# Fitting an antibody to the helices and acidic loops of a Pseudomonas carrier domain

How does an antibody hold a surface that is both greasy and negatively charged? The target here, a carrier domain-containing protein from Pseudomonas, sets hydrophobic helix faces beside aspartates and glutamates. A binder has to cover the nonpolar side chains while leaving the carboxylates either in water or with suitable partners.

The target sequence: MVSSLERVEIEREVIEILSGSLMQSDRLIGSDSQLVKDLYVDSIVLIEMILELNERFGIELFEVEVAEWKTVREICRSVESCIVQKL

The starting antibody Fv: VH: QVQLQQSGPGLVKPSQTLSLTCGISGDSIDASLKLWNWLRQSPSRGLEWLGRTDAKFNGNNDYAVSMKSRITINPDTSRNQFSLQLNSVTPEDTAVYYCARGDIYVGGGVQIAFDVWGRGTLVTVSS VL: QSVLTQPPSASGTPGQRVTISCSGSSSNVGFRGVNWYQQVPGKPPKLLIYYNDERPSGVSDRFSGSKSGTSASLAISGLQSEDEADYYCEATGRGIKVTVFGGGTKLTVL

The two are predicted to dock like this:
């Protein structure tokens, strides 16, 4: 189980990675942002994001999880779950 | 078994639009981690990648810089197929055109390998 | 001229080992992995090696690949007459938005 502070940090890192990958860096991104409809994310961006998340958090996210992601919150949940299992 | 079935006319007049279609069997065009590509091959230019569509994330296409002003690739999820339109063709566009599935691999970054190919369509651009 | 440089031809006799080189730059071969394709005349290319040295299911272990710096190599051991084909290297350039091919190598089995 992760703390509320850890969840905030995870969300901040995920949003930072997404902001770095998008063409419009000043776009507001929140946990309810939709990856396709709001952020125009594609398969390439998602997989590159997994690589960066795995490196930053020292975890191993898998491609099958990517297929189910629709919002930023779902990415954050996957990272949180993967951190707990690592321990 | 995944198969790609190409269709379209083999003769196109200069200044017209080249149009080809690639049907997919054994896989879904919106399958995860798959990208759908058009390539061509000619004796003078060899193999060239033209562009791709990411049908799962509809409307996110990438095109070769040299082709960007003339090319359109459109997915059609209802028919499980994708198309190529190349405008304002010249005889230099004469080639065998291939559609190919790009499978996404990870190894030092994100990479694509073309693991399934159509049989090819010779398109001749001539008056 | 193609972005990746391959010898235009190569040859060998049955049973020999043949290598085919692919030379690029730090922005392609030196940046990401290299794929290899075999093309028998009249047929589409077939994926032979991906990510430098990985073999798809159904590809003989007589085929192997390697990469060093900005150069890659395809090796064919125990050369057979059915190996007579064109061989192409391919690499992703800066990011994955640019795919570049070698000019191809025609392998003749003598």
């Amino acid at each position: 189980m992760v703390s509320s502070l850890e969840r905030v940090e995870i969300e901040r890192e995920v949003i930072e990675i997404l902001s770095g990958s998008l063409m419009q860096s000043d776009r507001l991104i929140g946990s309810d942002s939709q990856l396709v409809k709001d952020l125009y994310v594609d398969s390439i961006v998602l997989i590159e994001m997994i690589l960066e998340l795995n490196e930053r958090f020292g975890i191993e996210l898998f491609e099958v999880e990517v297929a189910e992601w629709k919002t930023v919150r779902e990415i954050c949940r996957s990272v949180e779950s993967c951190i707990v299992q690592k321990l | 078994q995944v198969q790609l079935q190409q269709s379209g006319p083999g003769l196109v007049k200069p200044s017209q639009t080249l149009s080809l279609t690639c049907g997919i069997s054994g896989d879904s065009i919106d399958a995860s981690l798959k990208l759908w590509n058009w390539l061509r091959q000619s004796p003078s230019r060899g193999l060239e990648w033209l562009g791709r569509t990411d049908a799962k994330f509809n409307g996110n296409n990438d095109y070769a810089v040299s082709m960007k002003s003339r090319i359109t690739i459109n997915p059609d999820t209802s028919r499980n197929q994708f198309s190529l339109q190349l405008n304002s063709v010249t005889p230099e566009d004469t080639a065998v055109y291939y559609c190919a599935r790009g499978d996404i691999y990870v190894g030092g970054g994100v990479q694509i390998a073309f693991d399934v190919w159509g049989r090819g369509t010779l398109v001749t651009v001539s008056s | 001229q193609s972005v990746l440089t391959q010898p235009p031809s190569a040859s060998g006799t049955p049973g020999q080992r043949v290598t085919i080189s692919c030379s690029g730059s730090s922005s392609n071969v030196g940046f990401r992995g290299v794929n290899w394709y075999q093309q028998v005349p009249g047929k589409p290319p077939k994926l032979l090696i991906y990510y430098n040295d990985e073999r798809p299911s159904g590809v003989s272990d007589r085929f192997s690949g390697s990469k060093s710096g900005t150069s890659a190599s395809l090796a064919i051991s125990g050369l057979q007459s059915e190996d007579e084909a064109d061989y192409y290297c391919e690499a992703t350039g800066r990011g994955i938005k640019v795919t570049v091919f070698g000019g191809g190598t025609k392998l003749t089995v003598l």

Residues are numbered sequentially along each chain, not by an antibody numbering scheme. Every structure and effect described here comes from a computed model of the complex, and none is measured.

In the starting model, the heavy chain makes the main contacts. Its L33, L35, I104, V106 and V110 lie along the target helix that runs through S43, I44, I47 and L51, while its D54 and F57 sit near the start of that helix. Each round changes the parent sequence, meaning the best design so far, and is compared with it.

## Round 1: heavy-chain F57K

Heavy-chain F57K underperforms in silico by a wide margin. The parent's phenylalanine, in CDR-H2, rests against target V36, V41, D42, S43 and L46. With lysine, the model finds no reliable placement for the antibody. A positive charge near target D42 might look attractive, but much of this patch is nonpolar, and a thin, charged chain probably cannot cover it as a ring does. The parent sequence stays.

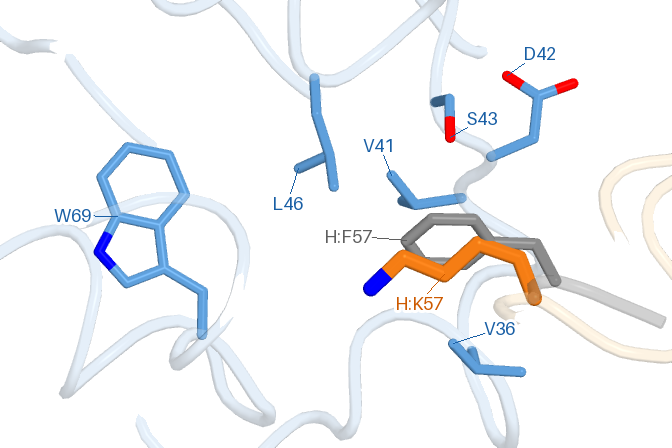
Heavy-chain F57K near target V36, V41, D42, S43, L46 and W69, with the old side chain in gray, the new one in orange and target residues in blue. Throughout, dashed lines are the polar contacts of just the one model drawn; the text follows the consensus of the predictions, so the two can differ.

## Round 2: heavy-chain N60D/G109E

The predicted effect of heavy-chain N60D/G109E is negative. In the parent, N60 of CDR-H2 only grazes target Y40, V41 and D42, and G109 of CDR-H3 brushes target L51. The variant's docking is uncertain. One new carboxylate would lie near an aspartate and the other near a leucine, so either could be responsible. Neither is kept.

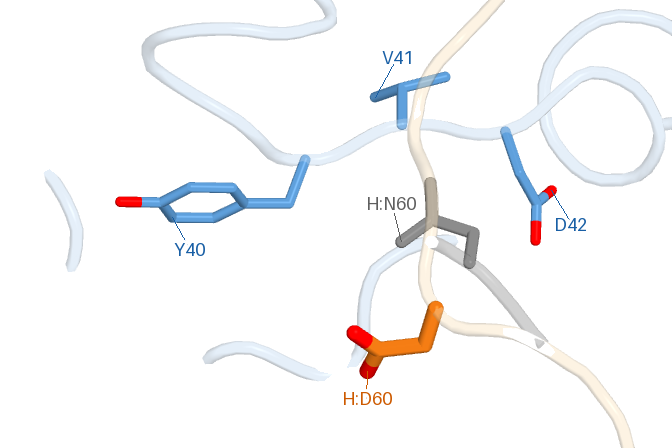
Heavy-chain N60D beside target Y40, V41 and D42.

## Round 3: heavy-chain D54P

With heavy-chain D54P, the modelled interaction gets weaker. D54 in CDR-H2 sits close to the like charge of target D42, but it also hydrogen bonds to target S43, including its backbone. Proline removes the charge, cannot make those side-chain bonds and constrains the loop. No dependable complex emerges, which suggests that these costs outweigh any relief from repulsion. The aspartate remains.

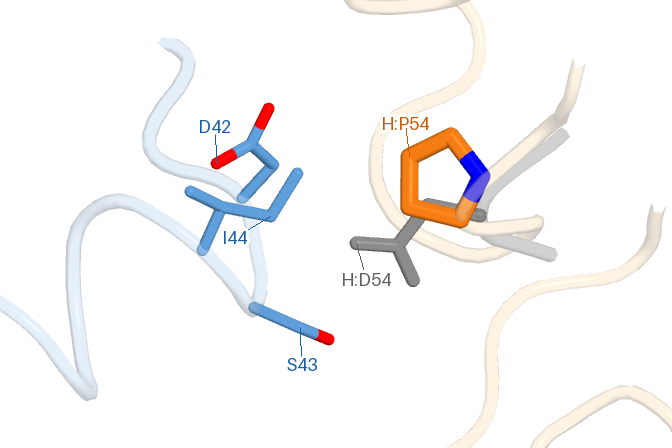
Heavy-chain D54P, with the variant laid onto the parent's pose, near target D42, S43 and I44.

## Round 4: heavy-chain F57L

Heavy-chain F57L scores far below the parent sequence. Leucine keeps the position hydrophobic, yet the fit against target V36, V41 and L46 gives way to an unresolved binding mode. Greasiness alone seems insufficient: the patch probably needs the size and flat face of phenylalanine. The replacement is dropped.

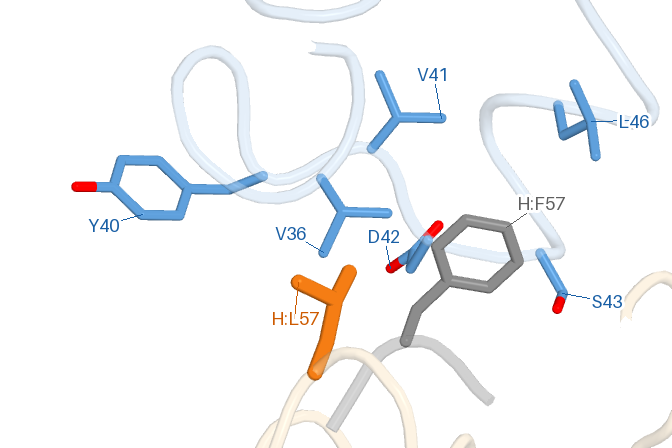
Heavy-chain F57L among target V36, Y40, V41, D42, S43 and L46.

## Round 5: heavy-chain F57Q

Heavy-chain F57Q has a strongly negative predicted effect. Glutamine could in principle hydrogen bond to target D42 or S43, which the ring lies against, but the model cannot settle on a complex. Charged, aliphatic and neutral polar side chains have now all fallen well short here, and the loss they share is the aromatic ring. F57 stays.

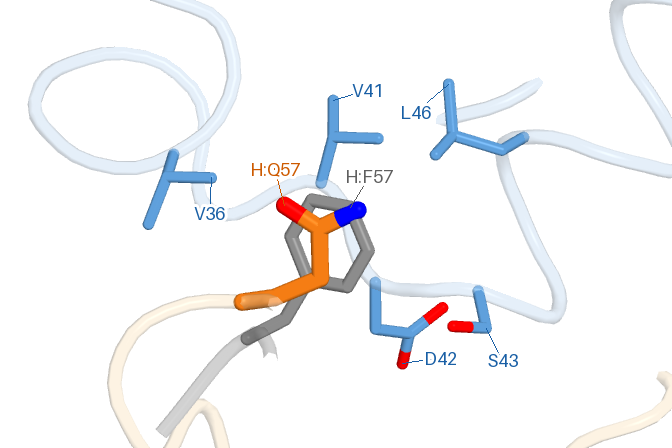
Heavy-chain F57Q facing target V36, V41, D42, S43 and L46.

## Round 6: heavy-chain L35R

The modelled interaction becomes much weaker with heavy-chain L35R. This CDR-H1 leucine leans on target I44 in the parent, while the arginine variant has no well-defined position on the target. A long, charged side chain is probably hard to accommodate against the hydrophobic helix face, however acidic the surroundings. Leucine is retained.

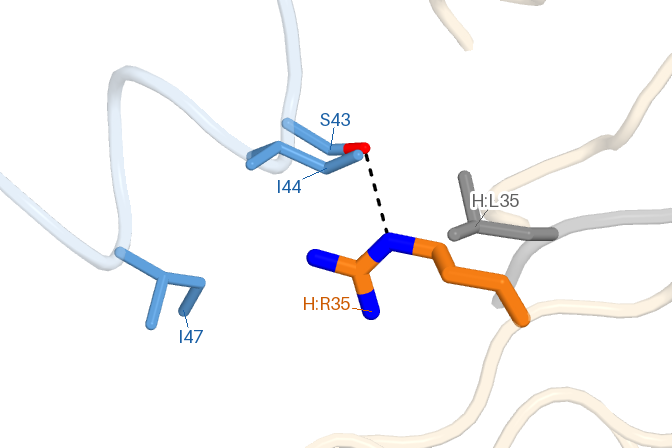
Heavy-chain L35R next to target S43, I44 and I47.

## Round 7: heavy-chain D54A/F57L

Heavy-chain D54A/F57L underperforms in silico. The pair removes both the side chain that hydrogen bonds to target S43 and the ring that covers target V36, V41 and L46, and the docking is again unreliable. The drop is smaller than with F57L alone, for reasons the contacts do not reveal. The parent sequence is unchanged.

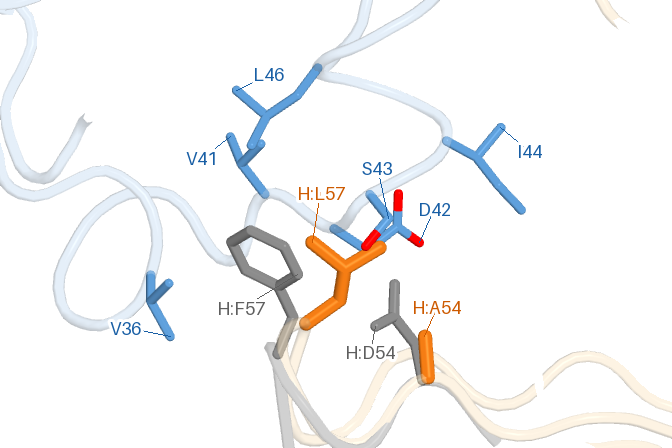
Heavy-chain D54A/F57L, with the variant laid onto the parent's pose, near target V36, V41, D42, S43, I44 and L46.

## Round 8: heavy-chain S32L

Heavy-chain S32L scores about level with the parent sequence. The CDR-H1 serine has no consistent contact at this stage, whereas leucine reaches target E63. Touching a glutamate probably buries little nonpolar surface, and leucine offers nothing to its charge. The serine stays.

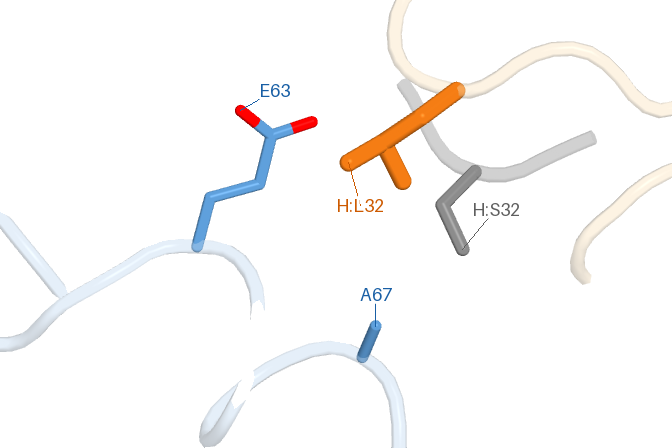
Heavy-chain S32L near target E63 and A67.

## Round 9: heavy-chain G107R

Heavy-chain G107R outperforms its parent in silico. Neither glycine nor arginine at this CDR-H3 position holds a lasting contact with the target. The gains appear elsewhere in the heavy chain: K56 meets target A67, F57 reaches target V66, and V106 settles against target E63. Replacing glycine may restrict the loop, and positive charge may suit the acidic surface, but both explanations are inferences. The variant becomes the parent sequence.

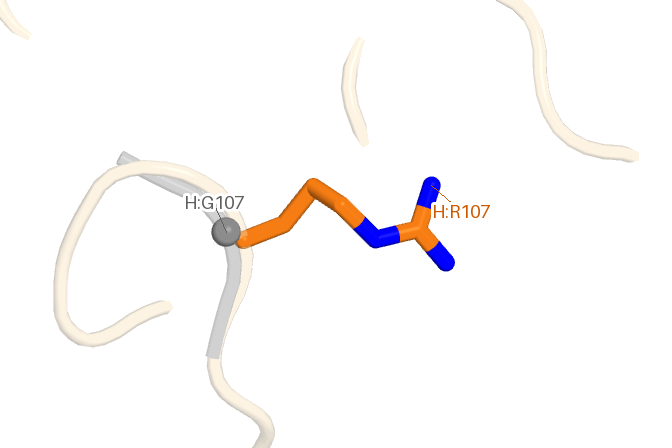
Heavy-chain G107R, with no target residue near enough to be drawn.

## Round 10: heavy-chain V110A/Q111G

The predicted effect of heavy-chain V110A/Q111G is positive. In CDR-H3, V110 lies against target I47 and E48, while the smaller alanine contacts I47, I50 and L51, a wholly hydrophobic set. Q111 has no stable contact, and its glycine replacement just skims target I47.

The antibody also shifts on the target. Heavy-chain L33 gains target A67, L35 moves from target I44 to S43, and N60 forms a hydrogen bond to target D42. The recent contacts of heavy-chain K56 with target A67 and of F57 with V66 disappear. Less bulk may let the loop seat better on the helix, though the two replacements cannot be credited separately. Both are carried forward.

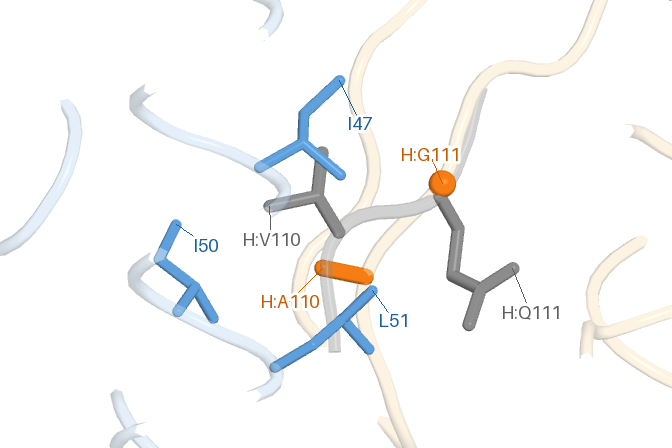
Heavy-chain V110A/Q111G, with the old binder laid onto the new pose, beside target I47, I50 and L51.

## Round 11: heavy-chain N58E

Heavy-chain N58E leaves the modelled interaction essentially unchanged. Neither side chain engages the target, although the neighbouring F57 picks up target Y40. An added acid seems tolerable at this noncontacting CDR-H2 position, but it brings no advantage and is not adopted.

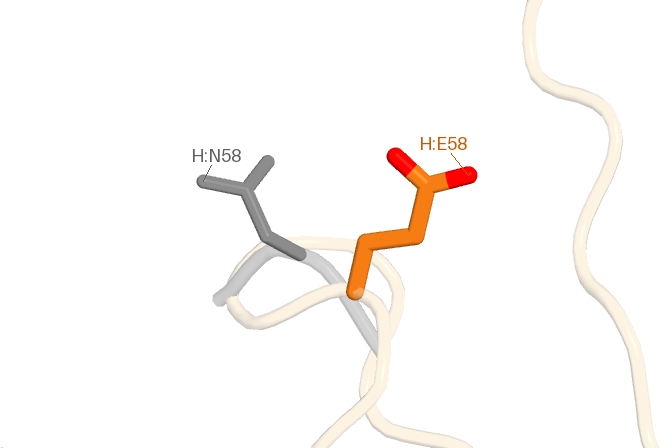
Heavy-chain N58E, with no target residue within drawing range.

## Round 12: heavy-chain I104R/V106I

Heavy-chain I104R/V106I falls far below the parent sequence in silico. In the parent's CDR-H3, I104 contacts target S43 and I47, and V106 nestles among target I50, L61, E63 and V66. The variant cannot be placed with any certainty. Arginine brings charge to the hydrophobic helix face, while isoleucine adds bulk to a possibly snug site. Either or both could explain the loss, and both are discarded.

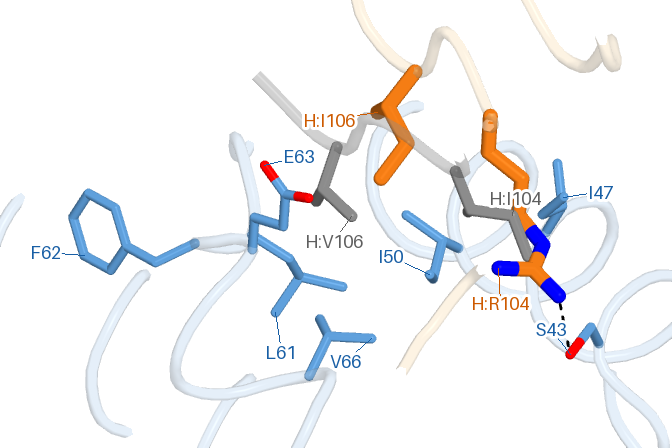
Heavy-chain I104R/V106I near target S43, I47, I50, L61, F62, E63 and V66.

## Round 13: light-chain K97R

With light-chain K97R, the modelled interaction gets stronger. The CDR-L3 lysine has no persistent contact, but arginine forms a salt bridge with target D42 and lies against target I44. The charge is the same, so the benefit probably comes from arginine's reach and its flat guanidinium group, which pairs well with a carboxylate. R97 joins the parent sequence.

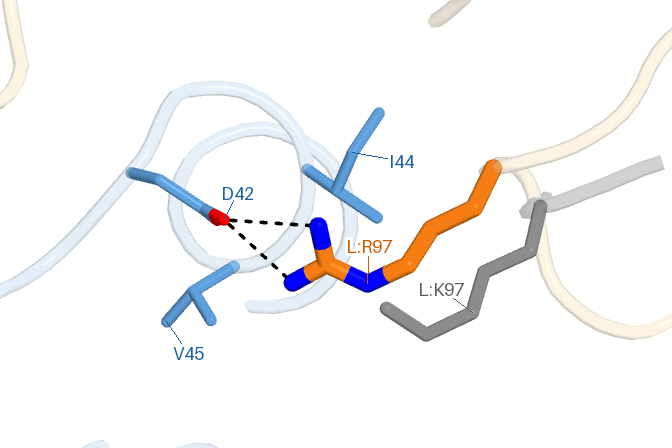
Light-chain K97R beside target D42, I44 and V45.

## Round 14: heavy-chain S32G

Heavy-chain S32G scores below the parent sequence. In the current pose, the serine touches target A67 and hydrogen bonds to its backbone. Glycine loses both interactions and may loosen CDR-H1. Leucine made little difference here in the earlier pose, so the result suggests value in having a side chain without showing that only serine will do. S32 is kept.

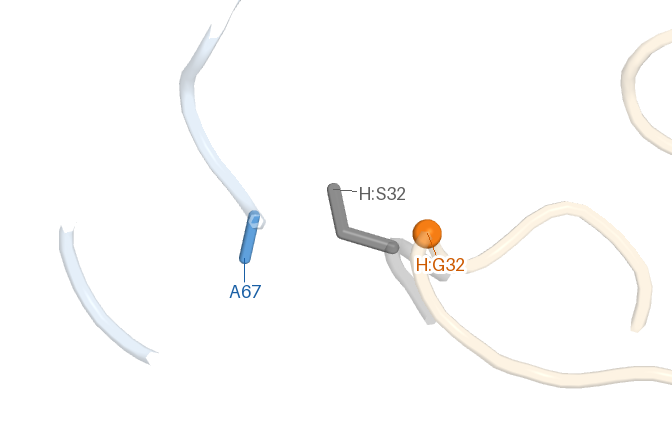
Heavy-chain S32G next to target A67.

## Round 15: light-chain E54K

Light-chain E54K has a positive predicted effect. This CDR-L2 position makes no regular target contact with either side chain. Elsewhere, heavy-chain R107 now lies against target E60, forming a salt bridge with it and a hydrogen bond to its backbone, and heavy-chain D103 is no longer close to the like charge of target E63. The charge reversal may improve the electrostatics around this acidic region, though the contacts do not show how. The replacement is kept.

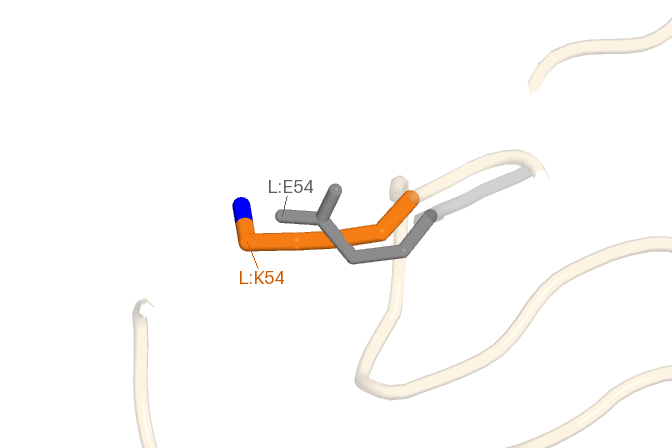
Light-chain E54K, with no target residue close enough to appear.

## The resulting design

The best design carries heavy-chain G107R/V110A/Q111G and light-chain E54K/K97R. It scores far above the starting antibody in silico, and its interface is predicted with confidence.

Its sequence: VH: QVQLQQSGPGLVKPSQTLSLTCGISGDSIDASLKLWNWLRQSPSRGLEWLGRTDAKFNGNNDYAVSMKSRITINPDTSRNQFSLQLNSVTPEDTAVYYCARGDIYVRGGAGIAFDVWGRGTLVTVSS VL: QSVLTQPPSASGTPGQRVTISCSGSSSNVGFRGVNWYQQVPGKPPKLLIYYNDKRPSGVSDRFSGSKSGTSASLAISGLQSEDEADYYCEATGRGIRVTVFGGGTKLTVL

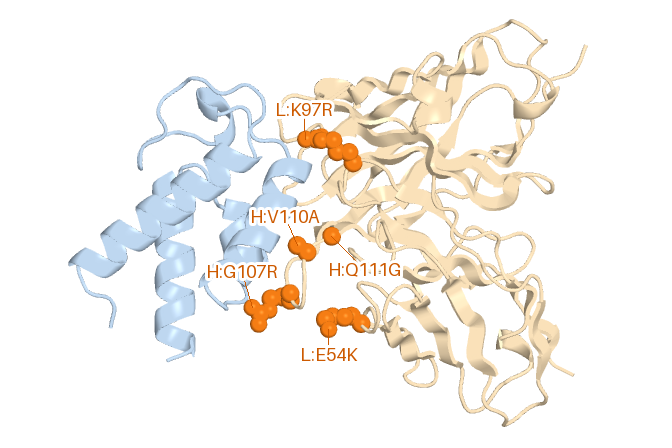
The whole final complex, with the target in pale blue, the antibody in pale orange and side chains that differ from the start as orange spheres.

## What this target wants from a binder

The predictions favor a hydrophobic centre with basic residues at its edges. The clearest preference is for an aromatic ring at heavy-chain 57, covering target V36, V41 and L46. Beside it, heavy-chain D54 hydrogen bonds to target S43, and heavy-chain N60 to target D42.

Across the helices, the models favor nonpolar side chains: heavy-chain L35 at target S43, heavy-chain I104 and I112 with light-chain I96 at target I47, and heavy-chain V106 at target I50 and F62. The small heavy-chain A110/G111 pair suits the stretch around target I47 and L51. Heavy-chain S32 and L33 hold the edge at target A67.

At the acidic loops, the favored partners are arginines, with light-chain R97 pairing with target D42 and heavy-chain R107 with target E60. Light-chain K54 appears to help indirectly.

The predictions argue against losing the ring at heavy-chain 57, putting arginine at 35, proline at 54 or glycine at 32. They also caution against heavy-chain I104R/V106I and the acidic N60D/G109E, each tested only as a pair. Positive charge is favored where it can reach a carboxylate or stay in solvent while the hydrophobic contacts remain intact.